# Side-chain requirements for an antibody Fv against a DUF3303 protein

The target is a bacterial DUF3303 domain-containing protein.

Target sequence: MKFMINWTVHEDKRHEVLQTFGSMTPEDDAAQRGPSMTQIGRWHEPVSGTGVAIVEADSMDTVTAFLLNWNHVCDIEVTPVLDDAETRAVVQSLS

Starting Fv, numbered sequentially along each chain: VH: EVQLVESGGGLVQPGGSLRLSCAASGFPLKFHEMNWVRQAPGKGLEWVSYISDDGSTIYYADSVKGRFTISRDNAKNSLYLQMNSLRAEDTAVYYCAREATFISRYGLISVLLYWGQGTLVTVSS VL: DIVMTQSPLSLPVTPGEPASISCRSSQSLVNSNGNILLDWYLQKPGQSPQLLIYLVSNLASGVPDRFSGSGSGTDFTLKISRVEAEDVGVYYCMQNLDLITFGQGTRLEIK

This is the structural model for those sequences.
């Protein structure tokens, strides 16, 4: 399943979170995500401390367990999403 | 790709000295805390030394304190271990290792995530 | 220094069977923030150590889900639900609350 994650870093944590992220390598990110979640893409707006990621995982449980490490410094919204092919398949199945 | 490559190991007599190097690639060393860990032949892992990202904080295991000096050159992306007054019990494979910062719901933690291949130091008469 | 004690030190196992490794610390590994600073490493034959599990129970990237970690305070356990030939090696627990110390290692072998 694919999930869209939208976050806003808390105003008082914005500088700290940005400094921490700036020191991390892509391999550091992957290691912390672990084997059960794949990042399809991630985009940052660092001035306001916001961003969006698309991830893939077998269940919301996996995504939730990961994001509960972050919600003390961010407000986070999670939305299940479909890509183009998945959306087309669902629509076509309604006939 | 994050890579760490140790060099400078070899055979040395008791009381001698060696300087180990660890070349880092795929990341700027200047942001990261570094450690040396050793493993005597057929034995377990033993932590040796730590150095902070800017070099301002340094720790040593008691077994090496006063004889070993950890240092870093962030411009050359390299970590060093100067080993003096070597003893037979210092015979080991020496690994350099980089910490990674992870976030948990209780704050930041450090994990010893990346290890080099190791370099063998043999102290023998 | 915090002493880490593993048992067993040698663990022969039949392929497909479960395995369990115990690690005990001489003091609590809980830091002031509430993190439990206990990690597990695997050193496969002829290789460098690799991170397997961090903070008691979190699998590192690329680690199969047959591995799990549990524990609290001073008592920790690594489990493999079904051992495979690629799991052979020496398993170390490690604390990072104070100056890093490792357990003695548990050698897992196929019998």
């Amino acid at each position: 399943m694919k999930f869209m994650i939208n976050w806003t870093v808390h105003e008082d944590k914005r500088h700290e979170v940005l400094q921490t992220f700036g020191s991390m390598t892509p391999e550091d990110d992957a290691a912390q995500r672990g084997p059960s979640m794949t990042q399809i893409g991630r985009w940052h707006e660092p001035v306001s401390g916001t961003g969006v990621a698309i991830v893939e995982a077998d269940s919301m449980d996996t995504v939730t367990a990961f994001l509960l490490n972050w919600n003390h410094v961010c407000d986070i919204e999670v939305t299940p999403v479909l890509d183009d092919a998945e959306t087309r398949a669902v629509v076509q199945s309604l006939s | 790709e994050v890579q760490l490559v140790e060099s400078g190991g070899g055979l040395v007599q008791p009381g001698g000295s060696l300087r180990l190097s660890c070349a880092a690639s795929g990341f700027p060393l200047k942001f990261h805390e570094m450690n040396w860990v050793r493993q005597a032949p057929g034995k377990g892992l033993e932590w040796v030394s730590y150095i902070s990202d800017d070099g301002s904080t340094i720790y040593y295991a008691d077994s090496v304190k006063g004889r070993f000096t950890i240092s870093r050159d962030n411009a050359k992306n390299s970590l060093y271990l100067q080993m003096n007054s070597l003893r037979a019990e210092d015979t080991a494979v020496y690994y350099c290792a980089r910490e990674a910062t992870f976030i948990s719901r209780y704050g930041l933690i450090s994990v010893l995530l990346y290890w080099g291949q190791g370099t063998l130091v043999t102290v023998s008469s | 220094d915090i002493v880490m004690t593993q048992s067993p030190l040698s663990l022969p196992v039949t392929p497909g069977e479960p395995a369990s490794i115990s690690c005990r610390s001489s003091q609590s590994l809980v830091n002031s923030n509430g993190n439990i600073l206990l990690d597990w490493y695997l050193q496969k034959p002829g290789q460098s150590p690799q991170l397997l599990i961090y903070l008691v129970s979190n699998l590192a990237s690329g680690v199969p889900d047959r591995f799990s970690g549990s524990g609290s305070g001073t008592d920790f356990t690594l489990k493999i639900s079904r051992v495979e030939a690629e799991d052979v090696g020496v398993y170390y627990c490690m604390q990072n609350l104070d100056l890093i110390t490792f357990g003695q290692g548990t050698r897992l072998e196929i019998k």

Every structure and outcome described here is a model's prediction, not an experimental finding.

## The heavy-chain loops and the Pro35 contact

The first trial combines heavy-chain Phe31→Tyr, His32→Lys and Phe102→Ser. Originally, Phe31 rests on target Ser23, His32 hydrogen-bonds to that serine's backbone, and Phe102 lies against target Ala31 and Gln32. Predicted binding moves sharply downward, and the starting Fv remains the working design. The variant cannot be placed reliably on the target, and the loss cannot be assigned to any one mutation.

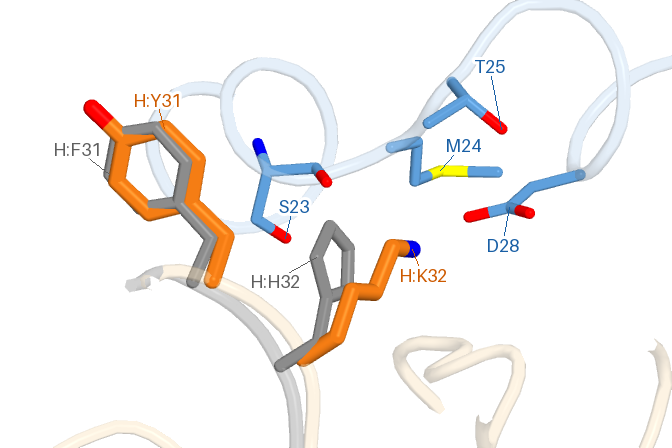
Heavy-chain His32→Lys and Phe31→Tyr, overlaid on the earlier pose, with old side chains gray, new ones orange, and target Ser23, Met24, Thr25 and Asp28 blue. The close-ups each come from a single predicted structure, whose polar contacts are dashed; the discussion ignores those that don't recur across predictions.

Light-chain Leu59→Arg replaces a leucine that touches target Pro35. The predicted consequence is preserved binding, and the working design keeps leucine. Arginine maintains the proline contact and adds a hydrogen bond to target Ser36, which may be worth little more than the bonds to water it replaces.

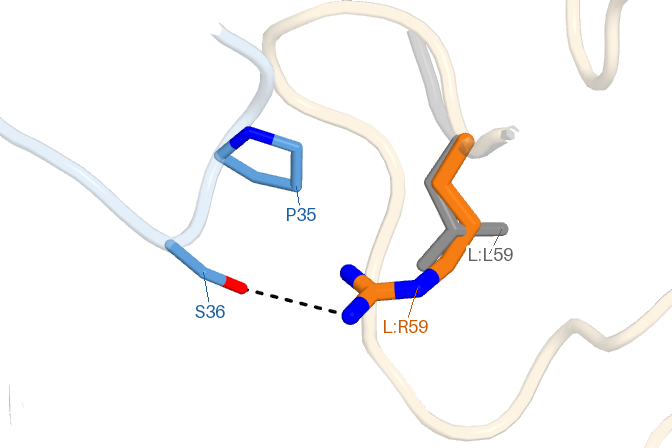
Light-chain Leu59→Arg beside target Pro35 and Ser36.

Heavy-chain Phe102→Ile and Ile103→Met alter neighbours in CDR-H3. Phe102 meets target Ala31 and Gln32, while Ile103 contacts target Trp70 and His72 and bonds through its backbone to Gln32. The variant is predicted to be a better binder and becomes the working design. Ile102 retains the Gln32 contact, and Met103 keeps the backbone bond and Trp70. The backbone of heavy-chain Ser104 gains a hydrogen bond to target His72, while light-chain Tyr54 loses one to the Gln32 backbone. The pair may let the loop settle more favorably.

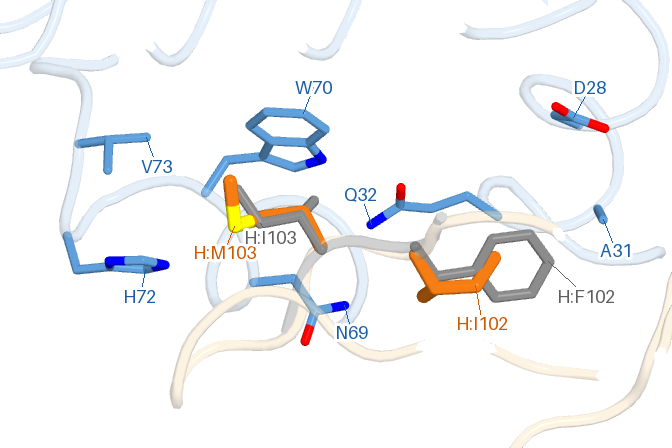
Heavy-chain Phe102→Ile and Ile103→Met among target residues including Ala31, Gln32, Trp70 and His72.

The next trial pairs heavy-chain Arg98→Glu, at a salt bridge with target Asp28, with light-chain Leu59→Asn, at the Pro35 contact. Against the working design, modelled binding is far worse, and both mutations are dropped. No dependable pose emerges. Repulsion between the new glutamate and Asp28 is a plausible cause, although the asparagine may contribute.

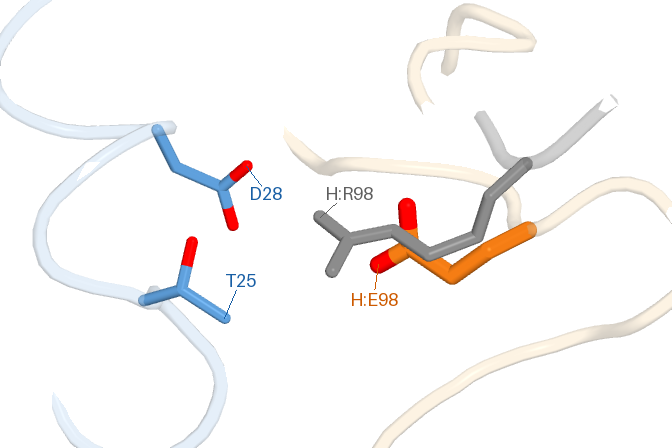
Heavy-chain Arg98→Glu near target Thr25 and Asp28.

Heavy-chain Ile102→Ser and light-chain Leu59→Ser replace side chains lying against target Gln32 and Pro35, respectively. For predicted binding, the pair is strongly detrimental and is not retained. Again the complex has no reliable arrangement. Small, polar serines probably cannot cover the surfaces that the larger hydrophobic residues bury, though the share of each is unknown.

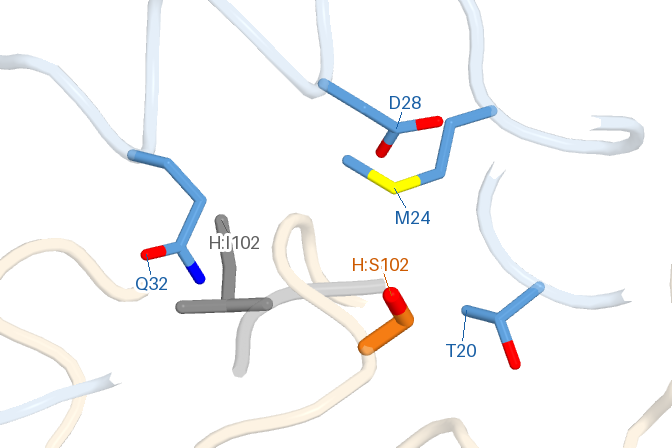
Heavy-chain Ile102→Ser with target Thr20, Met24, Asp28 and Gln32.

## The target helix around Ala31 and the Asn69–Trp70 patch

Light-chain Ala60→Ile enlarges a CDR-L2 residue that only grazes target Pro35. Predicted binding moves upward, and the mutation joins the working design. Isoleucine reaches target Ala31, neighbouring light-chain Ser61 gains hydrogen bonds to the backbone of target Ala30 and Ala31, and heavy-chain Val2 comes against target Glu27. The branched hydrocarbon seems to suit the small nonpolar surface of Ala31 and may steady the loop against the helix.

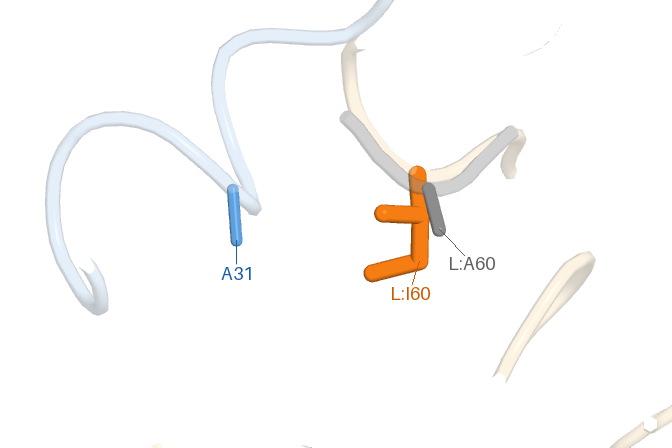
Light-chain Ala60→Ile beside target Ala31.

Heavy-chain Phe31→His is then combined with heavy-chain Met103→Ser. Phe31 touches target Ser23, while Met103 rests on target Trp70 and bonds through its backbone to Gln32. The expected consequence is greatly weakened binding, so neither is kept. All these contacts persist, and Ser103 even adds a hydrogen bond to the backbone of target Asn69. The contacts alone thus do not explain the loss; perhaps the smaller, more polar residues bury less nonpolar surface.

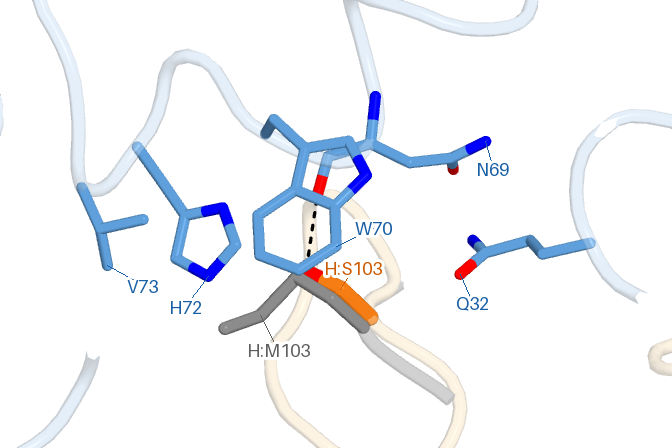
Heavy-chain Met103→Ser with target Gln32, Asn69, Trp70, His72 and Val73.

The following trial introduces heavy-chain Phe27→Ser and Tyr114→Phe with light-chain Ser61→Asn. Beforehand, Phe27 contacts target Thr25. Tyr114 lies on target Glu27 and hydrogen-bonds to the Asp28 side chain and the backbone of both residues, while Ser61 bonds to the backbone of target Ala30, Ala31 and Gly34. The variant is predicted to be a better binder, and all three mutations are carried forward.

Ser27 now only brushes Thr25, Phe114 keeps the Glu27 contact, and Asn61 sits against Ala30 and Gly34, all without the former hydrogen bonds. Heavy-chain Ala100 gains contact with target Asp28, while heavy-chain Val2 loses its packing against Glu27. The lost bonds may not have repaid the cost of stripping water from polar groups, but this trial cannot apportion the gain.

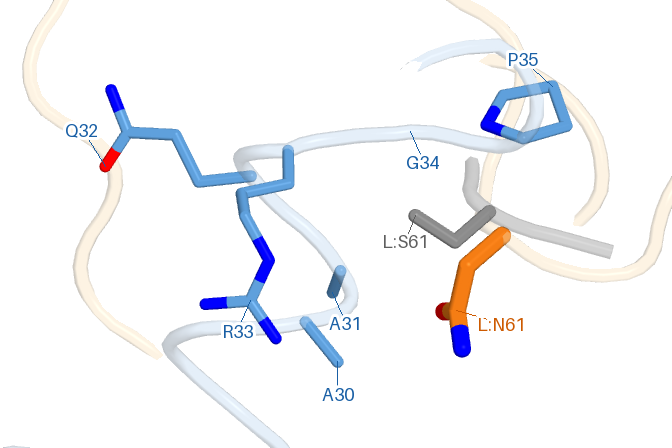
Light-chain Ser61→Asn along target residues Ala30 to Pro35.

Heavy-chain Arg105→Pro changes a residue whose backbone hydrogen-bonds to target Asn69. Relative to the working design, computed binding is far worse, and arginine stays. Proline touches Asn69 but forms no such bond, and new contacts between light-chain Asn61 and target Ala31 do not compensate. Proline lacks an amide hydrogen and restricts backbone geometry, either of which could account for the loss.

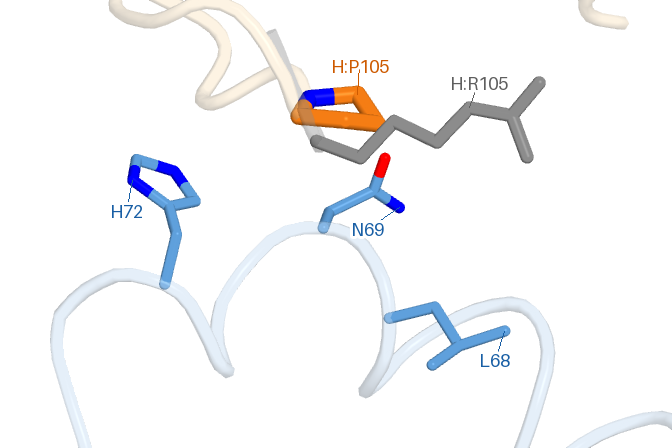
Heavy-chain Arg105→Pro near target Leu68, Asn69 and His72.

## The light-chain contacts and the surroundings of target Asp28

Light-chain Ile60→Met exchanges the branched side chain on target Ala31 for a longer, unbranched one. For predicted binding, the mutation is detrimental, and isoleucine is retained. Methionine still meets Ala31, but heavy-chain Ala100 and Ile102 lose their contacts with target Asp28 and Gln32, and light-chain Asn61 parts from target Ala30. Shape therefore appears to matter beyond hydrophobicity, perhaps by setting how both chains sit on the helix.

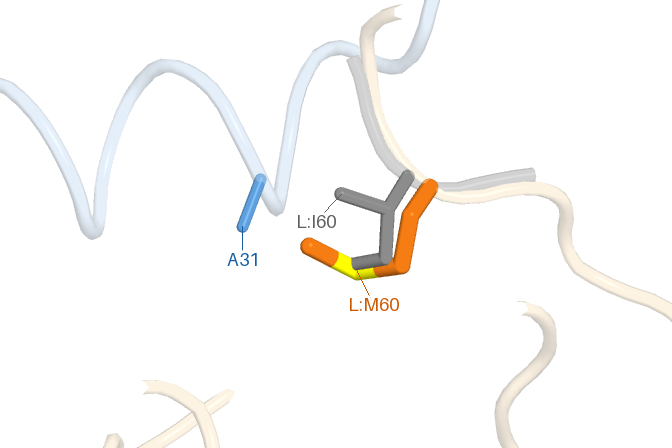
Light-chain Ile60→Met beside target Ala31.

Light-chain Val30→Leu, at a position with no consistent target contact, is tested with light-chain Leu59→Arg, at the Pro35 contact. Predicted binding shows no clear movement, and the working design is unchanged. Leu30 likewise finds no steady partner, Arg59 rests on Pro35, and heavy-chain Ala100 loses contact with target Asp28. Arginine's aliphatic stem can apparently stand in for leucine, consistent with its earlier trial.

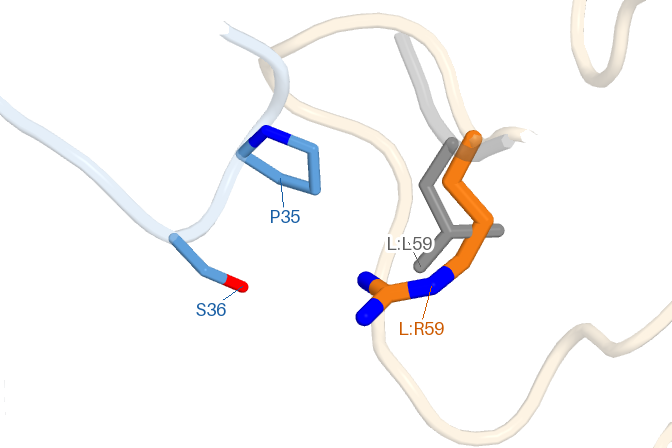
Light-chain Leu59→Arg with target Pro35 and Ser36.

Heavy-chain Arg98→Lys varies the positive partner in the salt bridge with target Asp28. The modelled consequence is much weaker binding, and arginine remains. Lysine still forms the bridge, so the contacts offer no direct explanation. Arginine's longer reach and flat guanidinium group may provide a geometry, or a support for the base of CDR-H3, that charge alone cannot.

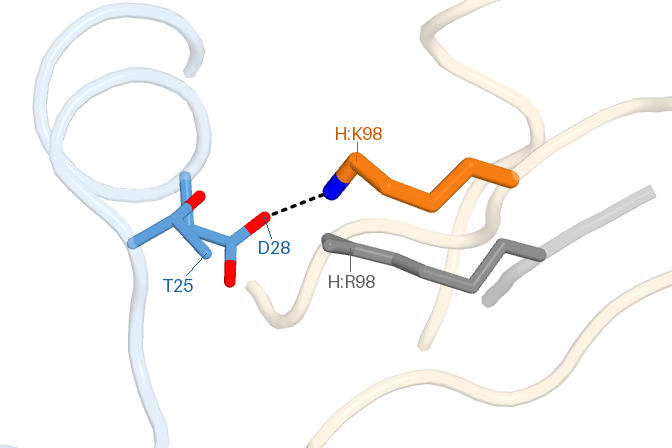
Heavy-chain Arg98→Lys near target Thr25 and Asp28.

Heavy-chain Arg105→Lys and light-chain Ile60→Tyr alter, respectively, the residue whose backbone bonds to target Asn69 and the one resting on target Ala31. The variant is predicted to be a far poorer binder and is set aside. Its placement is too uncertain for contacts to be read. Tyrosine may be too bulky beside the helix, but an effect of the lysine cannot be excluded.

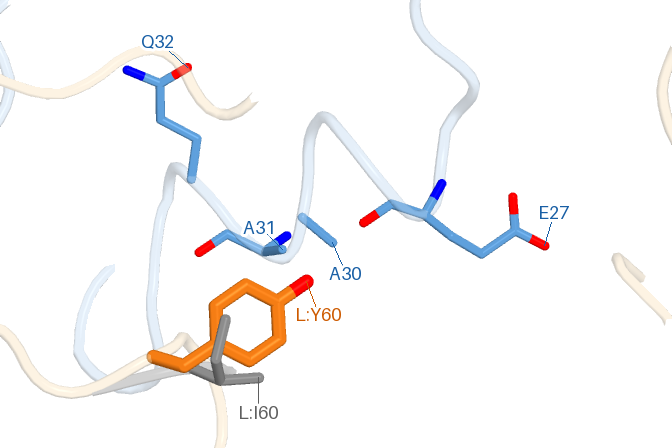
Light-chain Ile60→Tyr, overlaid on the earlier pose, with target Glu27, Ala30, Ala31 and Gln32.

Light-chain Tyr54→Leu and Ile60→Thr come next. The framework tyrosine lightly touches target Ala31 and Gln32, and the isoleucine sits against Ala31. Compared with the working design, computed binding is worse, and neither is adopted. Leu54 only skims Ala31, and Thr60 makes glancing contact with target Ala31, Gly34 and Pro35. Looser packing by the smaller, polar threonine is a reasonable explanation, although the two mutations are not separated.

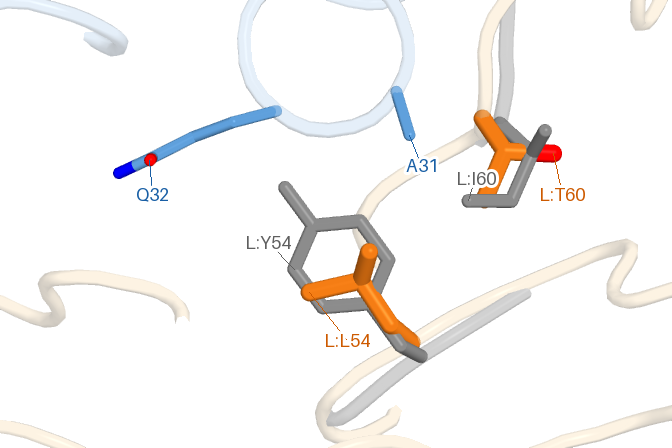
Light-chain Ile60→Thr and Tyr54→Leu beside target Ala31 and Gln32.

Heavy-chain Phe31→Tyr, Leu113→Ile and Phe114→Tyr change residues that contact target Ser23, Ala31 and Glu27, respectively. For predicted binding, the combination is strongly detrimental and is discarded. Tyr31 still meets Ser23, whereas Ile113 scarcely reaches Ala31. Tyr114 lies against Glu27 and Asp28 and hydrogen-bonds to the latter, and the backbone of heavy-chain Glu1 bonds to Glu27. Reduced packing on Ala31 and the added hydroxyls could each contribute.

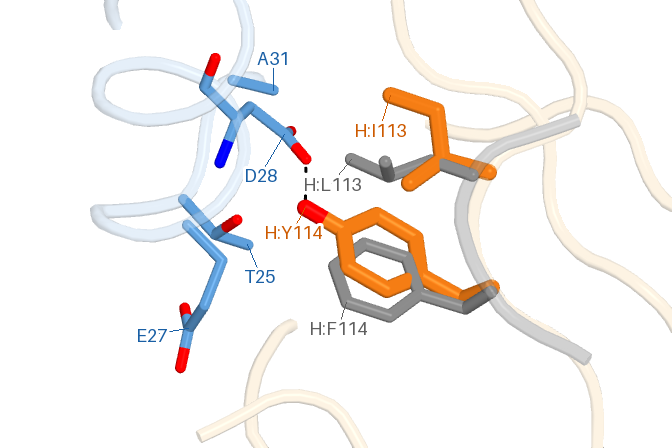
Heavy-chain Phe114→Tyr and Leu113→Ile with target Thr25, Glu27, Asp28 and Ala31.

Heavy-chain Phe114→Tyr is then made alone, adding a hydroxyl to the ring on target Glu27. Predicted binding moves downward, and phenylalanine is kept. Tyrosine contacts Glu27 and Asp28 and hydrogen-bonds to target Thr25 and Asp28, while heavy-chain Glu1 again bonds to Glu27. These additions may fail to repay the cost of burying the hydroxyl, or the hydroxyl may compete with heavy-chain Arg98 for Asp28. The larger loss in the preceding trial suggests that at least one of its other mutations also carries a cost.

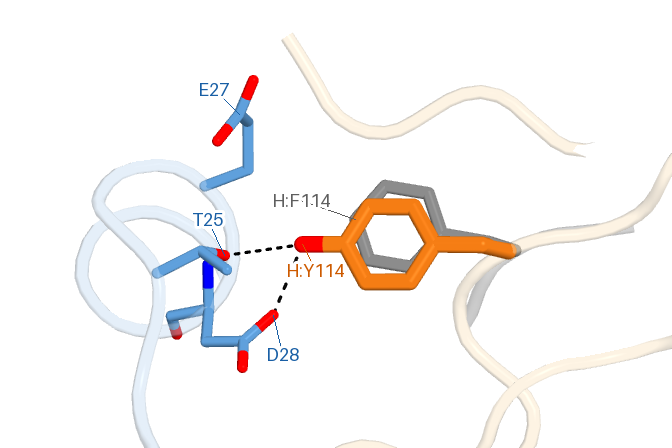
Heavy-chain Phe114→Tyr beside target Thr25, Glu27 and Asp28.

## The interface as a whole

The best design carries heavy-chain Phe27→Ser, Phe102→Ile, Ile103→Met and Tyr114→Phe with light-chain Ala60→Ile and Ser61→Asn. Its interface is modelled with confidence, and it is predicted to bind far better than the starting Fv.

Its sequence: VH: EVQLVESGGGLVQPGGSLRLSCAASGSPLKFHEMNWVRQAPGKGLEWVSYISDDGSTIYYADSVKGRFTISRDNAKNSLYLQMNSLRAEDTAVYYCAREATIMSRYGLISVLLFWGQGTLVTVSS VL: DIVMTQSPLSLPVTPGEPASISCRSSQSLVNSNGNILLDWYLQKPGQSPQLLIYLVSNLINGVPDRFSGSGSGTDFTLKISRVEAEDVGVYYCMQNLDLITFGQGTRLEIK

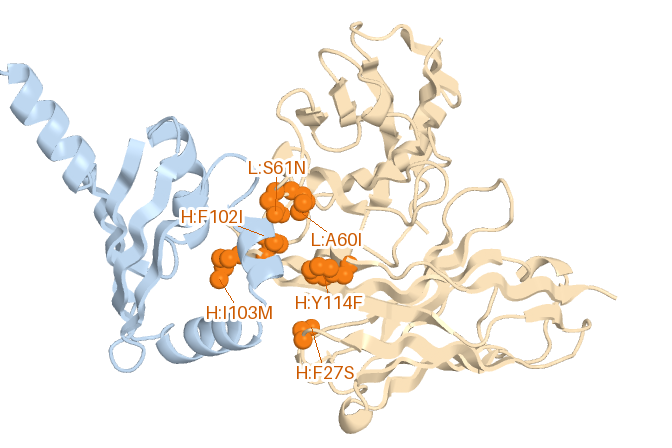
The final complex, with the target pale blue, the binder pale orange and side chains that differ from the start as orange spheres.

The predictions favor a binder that fits closely along the target helix from Glu27 to Gln32. Single mutations give the clearest preferences: arginine over lysine at heavy-chain 98, opposite Asp28; phenylalanine over tyrosine at heavy-chain 114, against Glu27; and isoleucine over alanine or methionine at light-chain 60, against Ala31. At heavy-chain 105 they favor arginine, with its backbone bond to target Asn69, over proline. Light-chain 59 accepts either leucine or arginine beside target Pro35.

Combined mutations point less firmly to sizeable hydrophobic residues elsewhere: heavy-chain Phe31, Ile102, Met103 and Leu113, facing target Ser23, Gln32, Trp70 and Ala31, respectively. They weigh against serine at heavy-chain 102 or 103, an acidic residue opposite Asp28, and tyrosine or threonine at light-chain 60. Overall, the predictions favor well-shaped nonpolar contacts around an arginine salt bridge, with the backbone bonds of CDR-H3 intact, over additional side-chain hydrogen bonds.